The target was a histidine kinase from Cytophagales, possibly a single domain of it.

Target sequence: MVDVLYVEDNPNDADIFSRLIRKLNRPITYTVISSGSEAIEYLTGKGRYEQQRTVLPKLVLMDLNLDGVSGFDVVEQARALERTRHIPIVAFSTSDNPNDIKSAYDAGINAYVVKPGSYQETGDVLEKLCDFWLGNNTRTDYK

Starting antibody Fv, with the heavy and light chains each numbered sequentially: VH: EVQLEQSGAELMKPGASVKISCKATGYTSDFNDMEWIKQRPGHSLEWIGEIEADSGKTYYNEKVKGKVTFTADASSNTAYMQLSSLTSEDSAVYYCARDGSGKSYWGQGTTLTVSS VL: DIELTQSPATLSVTPGDSVSLSCRASQSVSNNLHWYQQKSHESPRLLIKYASTLLSGIPSRFSGSGSGTDFTLSINSVETEDFGVYFCQQRISLPITFGGGTKLDIK

Backbone model:
Amino acid sequence: MVDVLYVEDNPNDADIFSRLIRKLNRPITYTVISSGSEAIEYLTGKGRYEQQRTVLPKLVLMDLNLDGVSGFDVVEQARALERTRHIPIVAFSTSDNPNDIKSAYDAGINAYVVKPGSYQETGDVLEKLCDFWLGNNTRTDYK
Amino acid sequence: EVQLEQSGAELMKPGASVKISCKATGYTSDFNDMEWIKQRPGHSLEWIGEIEADSGKTYYNEKVKGKVTFTADASSNTAYMQLSSLTSEDSAVYYCARDGSGKSYWGQGTTLTVSS
Amino acid sequence: DIELTQSPATLSVTPGDSVSLSCRASQSVSNNLHWYQQKSHESPRLLIKYASTLLSGIPSRFSGSGSGTDFTLSINSVETEDFGVYFCQQRISLPITFGGGTKLDIK
């Protein structure tokens, strides 16, 4: 079981995430995927993952603004499948636009987090997200 | 563009201490962690640890605790690594490295030779 | 500590050949496996992040694949500037660790 799937096409944001995650007091396993199409393949076990046994994440952290296949599309695909329907999905986006937030909730996210402006604040937010979604949140069983 | 410039080669005797510097220019504000890596001839690259330049918080590979001390001067964008009680096992090239803008930047390396 | 085992230790090829370099982790690193190139008397240069993401400015003949414990760096049609040592690195947990390297030599 992978703890966190982070879908993020900005390489600097991916590096910030990975550096901050490995400094948490809790060991966190994670996968970073840089495109919406690959994220769908990973979650569905299709395409480039068809010959692999992908491990479903306990939490999806989703940048909604991806080139090509959008984060909204990834959320909708995950909600359409029984195997992924109940995975916690948290939007992690620079946008605070009310329309984007509403559209994300309509697509089926569990929470929306606006990316902080600083490295320290991002670390604080990531720690809180991991503590709640990996520690306190009760998940369904999956295979 | 970020550039990392390290202090020059050192020839040291066993038991001495040495301090290697790494100065960053073209700094980005995304993050300011500085990593240190050791490379002995015929051996793999070894991560020594890192320092958060702003806070001074350090993370050491357990294998080097007591051997290595990191410090930083944020006002001059310079990180330091001090090695103590030198032995021939400390002879290596030492690199500083930093991430930024989706890339990895490495210093030119500092050669340390410890011989009697 | 997570050990990374690279094979082969040395690979001798003629320019124009295609090659694959292996890196195996002692436990899952998910996709947090990165590839570096180091030429003689130079600092390491990052080629690929997160198993398969090619950095800007790196030739498209380089590619990476794998996840979990088994990873591959591929070079399609090796050029003379590609000779050197290739290292894999995991960054999923501290301490950060590197593989022992694969030396790519001219035949």

All structures and binding effects here were computed, and none of the binders was made or tested.

Step 1 combined heavy D33P with light N31H. Heavy D33, in CDR-H1, had formed salt bridges with target R19 and K23 and a hydrogen bond to target Y119. Light N31, in CDR-L1, had rested against target T31 and hydrogen-bonded to the backbone of target V32. Predicted affinity decreased sharply. The variant could not be placed reliably on the target. Proline removes the charge and constrains the loop, a plausible cause, but the two edits were not separated.

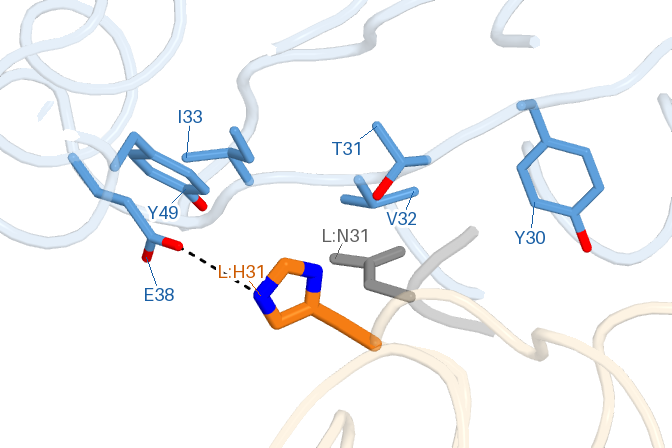
Light N31H near target Y30, T31 and V32, with the old side chain gray, the new one orange and the target's residues blue. Here and below, any dashes link polar atoms that lie close in one sampled model; a bond that most other predictions lack is treated as absent in the text.

Step 2 made heavy E50R/Y59F, both in CDR-H2. E50 had paired with target R19 and K23, and Y59 had lain against that lysine. The variant was far inferior by the score, and its binding position was again uncertain. An arginine facing two positive residues probably replaced attraction with repulsion, though the lost tyrosine hydroxyl may also have mattered.

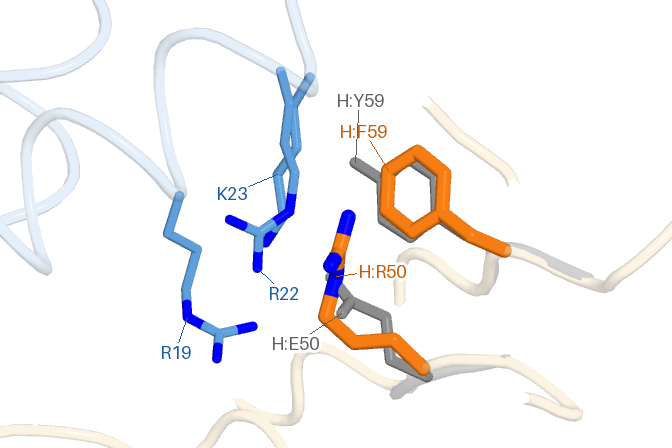
Heavy E50R/Y59F, overlaid on the earlier design's pose, with target R19, R22 and K23.

Step 3 was light R91Q in CDR-L3, where the arginine had sat close to the like charges of target R19 and R22. Predicted affinity increased, and this became the best design so far. Q91 hydrogen-bonded to target R22, which left light I96 and gained salt bridges with heavy E35 and E50. Removing the competing positive charge likely let R22 settle among the binder's acids.

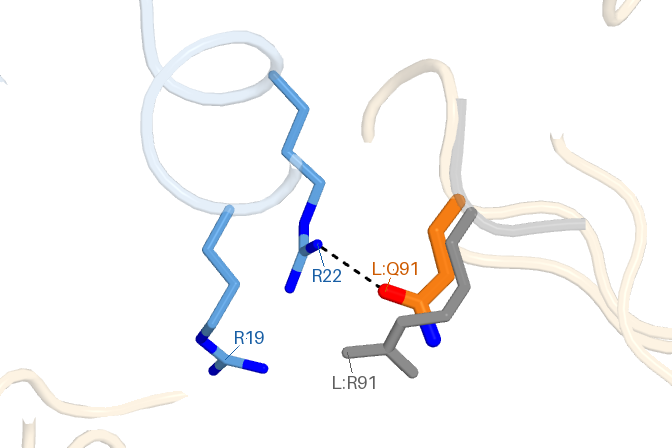
Light R91Q beside target R19 and R22.

Step 4 added heavy F31Y and light S30A. Heavy F31, in CDR-H1, had packed against target I16, R19 and Y119, while light S30, in CDR-L1, had hydrogen-bonded to the backbone of target Y30. The pair was predicted to stabilize the complex, and both edits were carried forward. Heavy Y31 kept the same three neighbors, and light A30 only grazed target Y30 and T31. These contacts did not explain the gain, and neither edit could be credited alone.

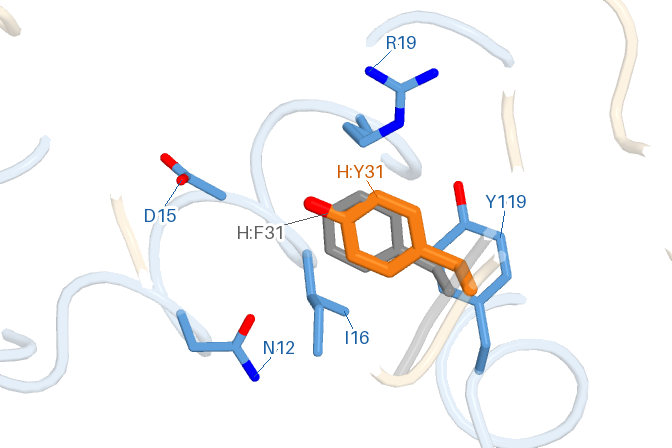
Heavy F31Y among target I16, R19 and Y119.

Step 5 tried heavy E50R/G102W. E50 by now bridged target R19, R22 and K23, and G102, in CDR-H3, lightly brushed target P11, N12 and D15. This was a much poorer predicted binder. R50 lay near the like charge of target R22, and W102 leaned on target P11. The binder shifted, and heavy D30 and Y31 lost their contacts with target I16. Charge reversal and added bulk could each have contributed.

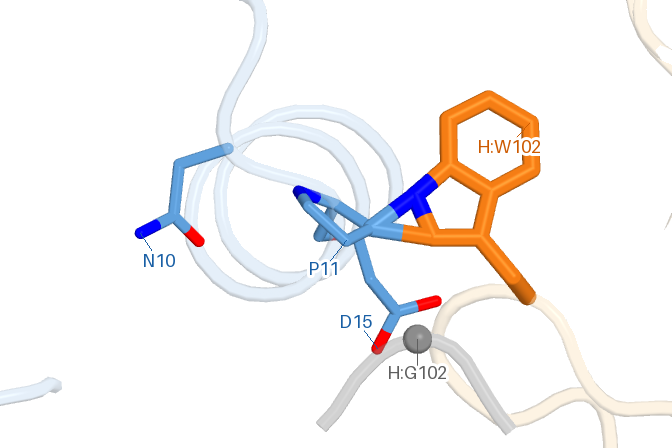
Heavy G102W near target N10, P11 and D15.

Step 6 was light Y50S in CDR-L2. The tyrosine had hydrogen-bonded to target S18 and the backbone of target A14, and had packed against target V32. Predicted affinity decreased. Serine made no lasting contact, probably because it was too short to reach those partners.

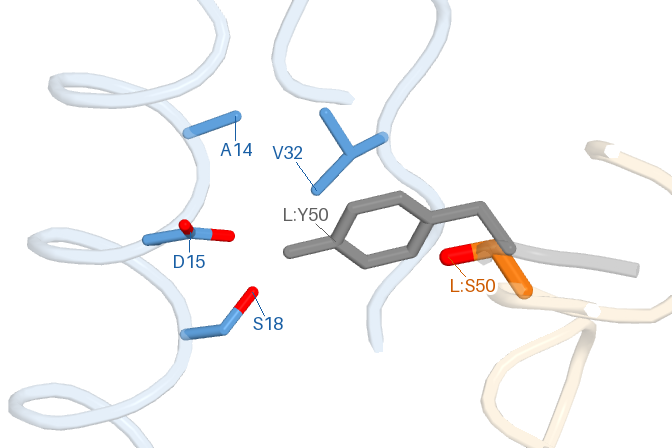
Light Y50S with target A14, D15, S18 and V32.

Step 7 made light Q91E, changing the glutamine that hydrogen-bonded to target R22. Predicted affinity was essentially unchanged, and Q91 stayed. The glutamate formed a salt bridge with R22. With two heavy-chain acids already serving that arginine, a third may have added too little to outweigh the cost of shedding water.

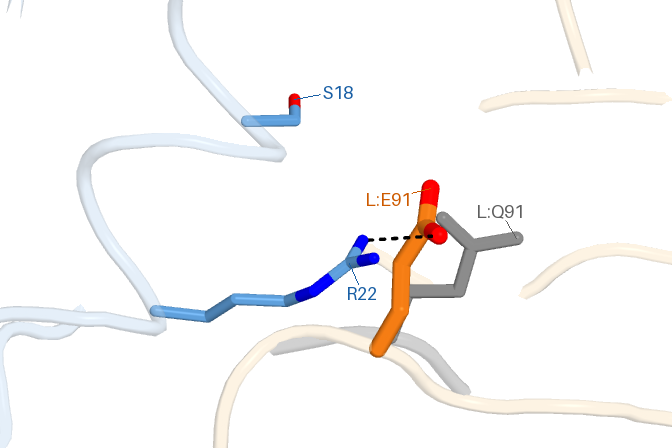
Light Q91E near target S18 and R22.

Step 8 paired light Y50V/I92M. Y50 had engaged target A14, S18 and V32, and I92, in CDR-L3, had lain against target T29 and Y30. The variant was about level by the score and was not kept. V50 lost the tyrosine's contacts, while M92 preserved the isoleucine's. Target R22 traded its salt bridges with heavy E35 and E50 for packing against light Q91 and I96, and Q91 gained a backbone hydrogen bond with target Y30. Gains may have offset losses, so the tyrosine did not appear indispensable.

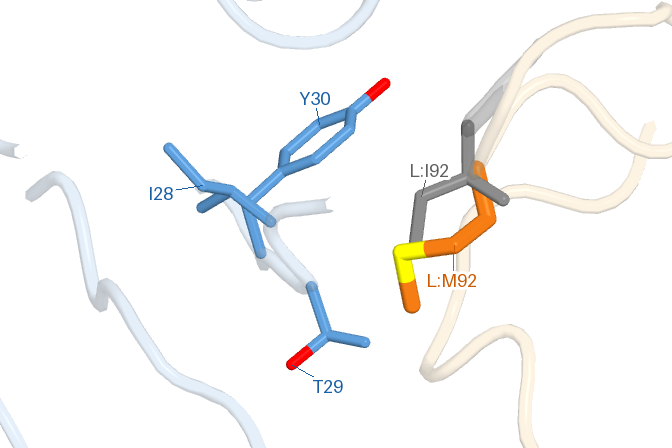
Light I92M against target I28, T29 and Y30.

Step 9 tested heavy G102E alone, at the glycine skimming target P11, N12 and D15. The edit was predicted to destabilize the complex. The glutamate scarcely reached target P11. Heavy Y31 gained a hydrogen bond to target D15, but light N31 and N32 lost their packing on target T31 and Y30. A side chain here may have disturbed the fit across both chains.

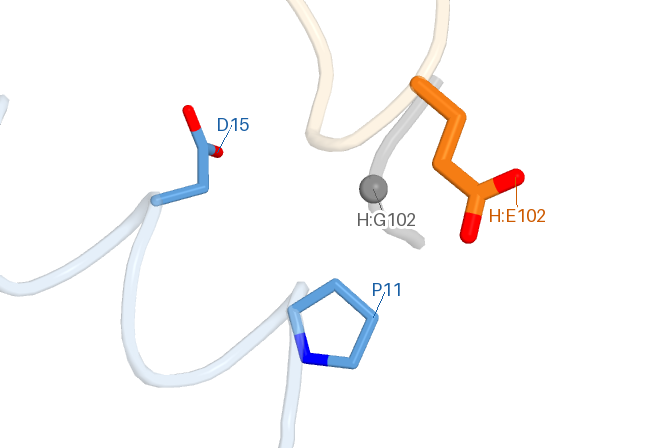
Heavy G102E near target P11 and D15.

Step 10 made light N31I/N32S in CDR-L1. N31 had touched target T31 and hydrogen-bonded to the backbone of target V32, and N32 had both packed against and hydrogen-bonded to target Y30. The result was a poorer predicted binder. Neither replacement held a stable contact, and heavy E35 and E50 lost their bridges to target R22. The amides likely suited this target strand, since isoleucine's side chain cannot hydrogen-bond and serine has less reach.

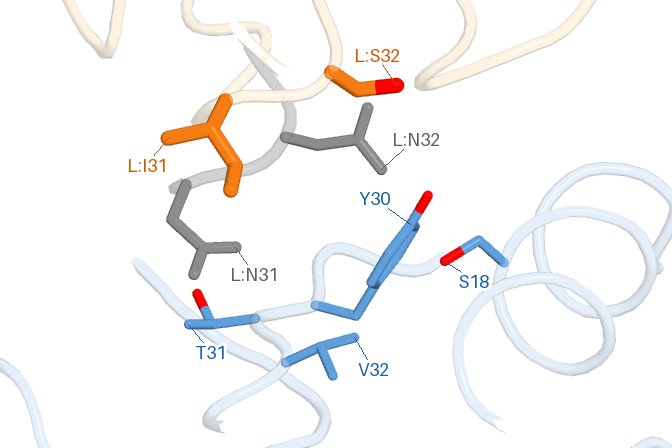
Light N31I/N32S facing target Y30, T31 and V32.

Step 11 returned to the glycine near target P11, N12 and D15 with heavy G102S. It was inferior by the score. Serine found no consistent partner, and light N31 and N32 again lost their packing. Since a small, neutral residue also hurt, the glutamate's charge was unlikely to be the whole explanation in step 9.

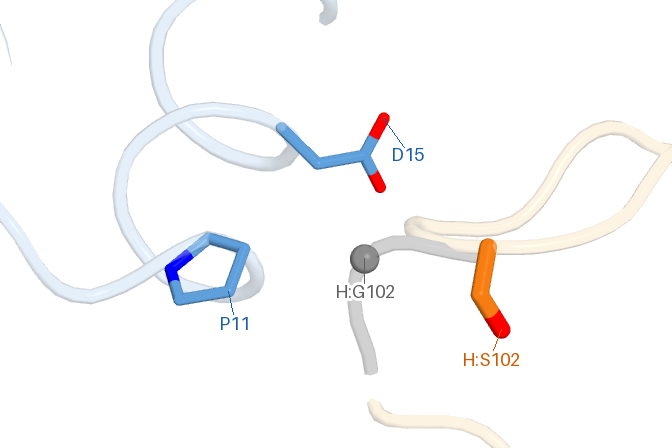
Heavy G102S near target P11 and D15.

Step 12 replaced the same lightly contacting glycine through heavy G102V. Predicted affinity decreased greatly. Valine made no lasting contact, heavy D99 lost its salt bridge to target R19, and heavy D30 lost its hydrogen bond to target N12. The loop may need glycine's backbone freedom or small size, and a branched side chain would suit either need especially badly.

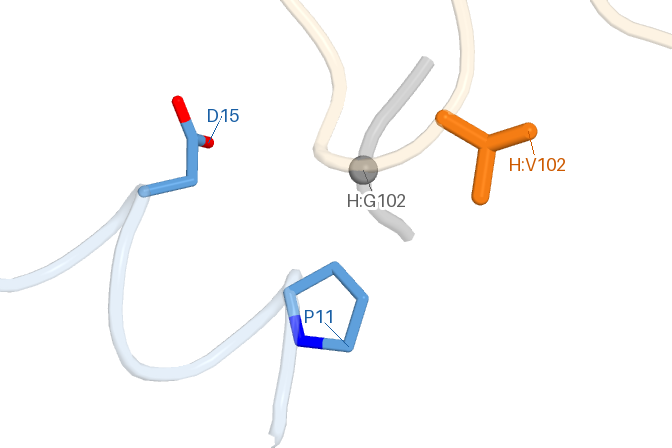
Heavy G102V near target P11 and D15.

Step 13 combined heavy D33E/E52D/G102S. D33 had bridged target R19 and K23 and contacted target Y119, E52 in CDR-H2 had paired with K23, and G102 had grazed target P11, N12 and D15. The set was predicted to destabilize the complex strongly. E33 kept its salt bridges and hydrogen bond, but the shorter D52 lost K23, and S102 had no steady partner. The drop exceeded that of G102S alone, suggesting that one or both changes in acid length added to the penalty.

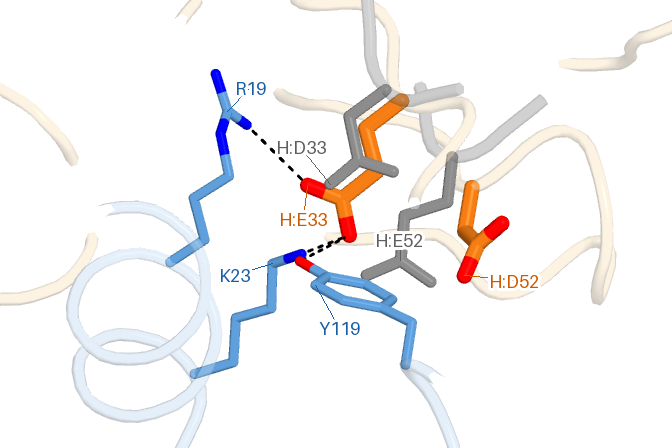
Heavy D33E/E52D with target R19, K23 and Y119.

Step 14 was light S93D, at a CDR-L3 serine in only marginal contact with target R22. Predicted affinity held about steady, and the edit was dropped. The aspartate remained just as peripheral. A complementary charge apparently offered little without the placement to form a salt bridge.

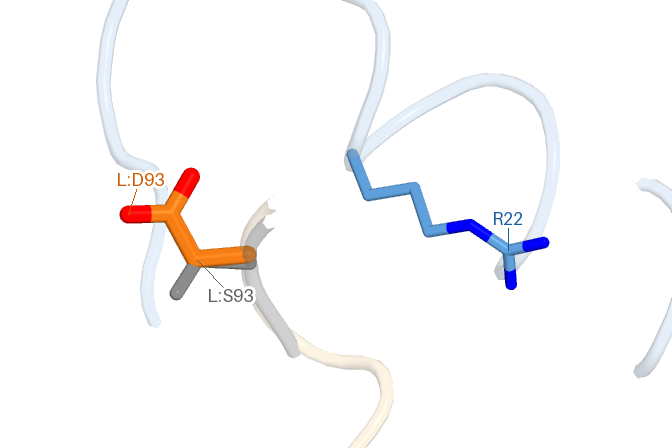
Light S93D near target R22.

Step 15 brought together heavy M34I and light Y50R/Q91E. Heavy M34, in CDR-H1, had made no regular target contact. Light Y50 had engaged target A14, S18 and V32, and light Q91 had hydrogen-bonded to target R22. The variant was superior by the score, and all three edits were kept. R50 preserved the tyrosine's contacts and added a salt bridge to target D15. E91 paired with target R22, light A30 settled against target T31, and heavy I34 stayed out of contact. Because Q91E alone had been neutral, the arginine's reach and charge were a plausible source of the gain, although no variant isolated that edit.

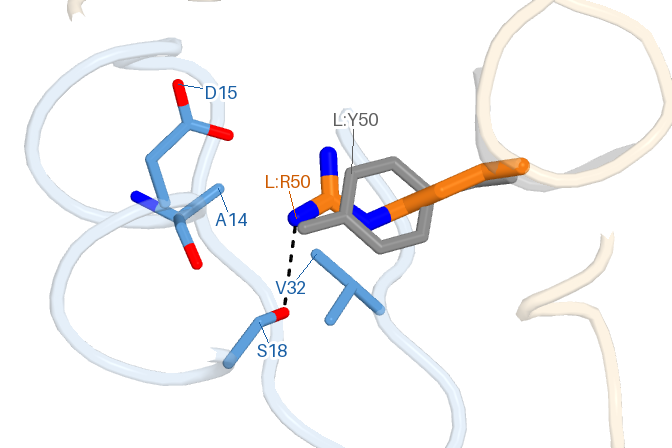
Light Y50R with target A14, D15, S18 and V32.

This was the best design overall, carrying heavy F31Y/M34I and light S30A/Y50R/R91E. It was a far better predicted binder than the start, with a confidently modelled interface.

Final sequence: VH: EVQLEQSGAELMKPGASVKISCKATGYTSDYNDIEWIKQRPGHSLEWIGEIEADSGKTYYNEKVKGKVTFTADASSNTAYMQLSSLTSEDSAVYYCARDGSGKSYWGQGTTLTVSS VL: DIELTQSPATLSVTPGDSVSLSCRASQSVANNLHWYQQKSHESPRLLIKRASTLLSGIPSRFSGSGSGTDFTLSINSVETEDFGVYFCQQEISLPITFGGGTKLDIK

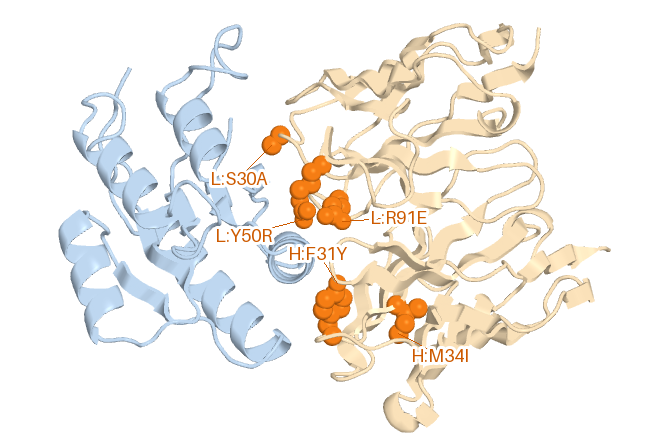
The final complex, with the target pale blue, the binder pale orange and side chains that differ from the start shown as orange spheres.

Against this target, the predictions favored an acidic surface around the helical residues R19, R22 and K23, supplied by heavy D33, E35, E50, E52 and D99, with glutamine or glutamate at light 91. Target D15 was met by positive charge from light K49 and R50, the latter long enough also to reach target A14, S18 and V32. An aromatic ring at heavy 31 covered target I16, R19 and Y119. Along target T29 to V32, the favored designs kept asparagines at light 31 and 32 for hydrogen bonding and a hydrophobic side chain at light 92. Heavy 102 did best as glycine, whose backbone hydrogen-bonded to target D15 in the final model.

The predictions argued against arginine at light 91, serine at light 50 and every replacement tried at heavy 102. With less certainty, since these edits came only in combinations, they also disfavored arginine at heavy 50, proline at heavy 33, altered acid lengths at heavy 33 and 52, and loss of the two light-chain asparagines.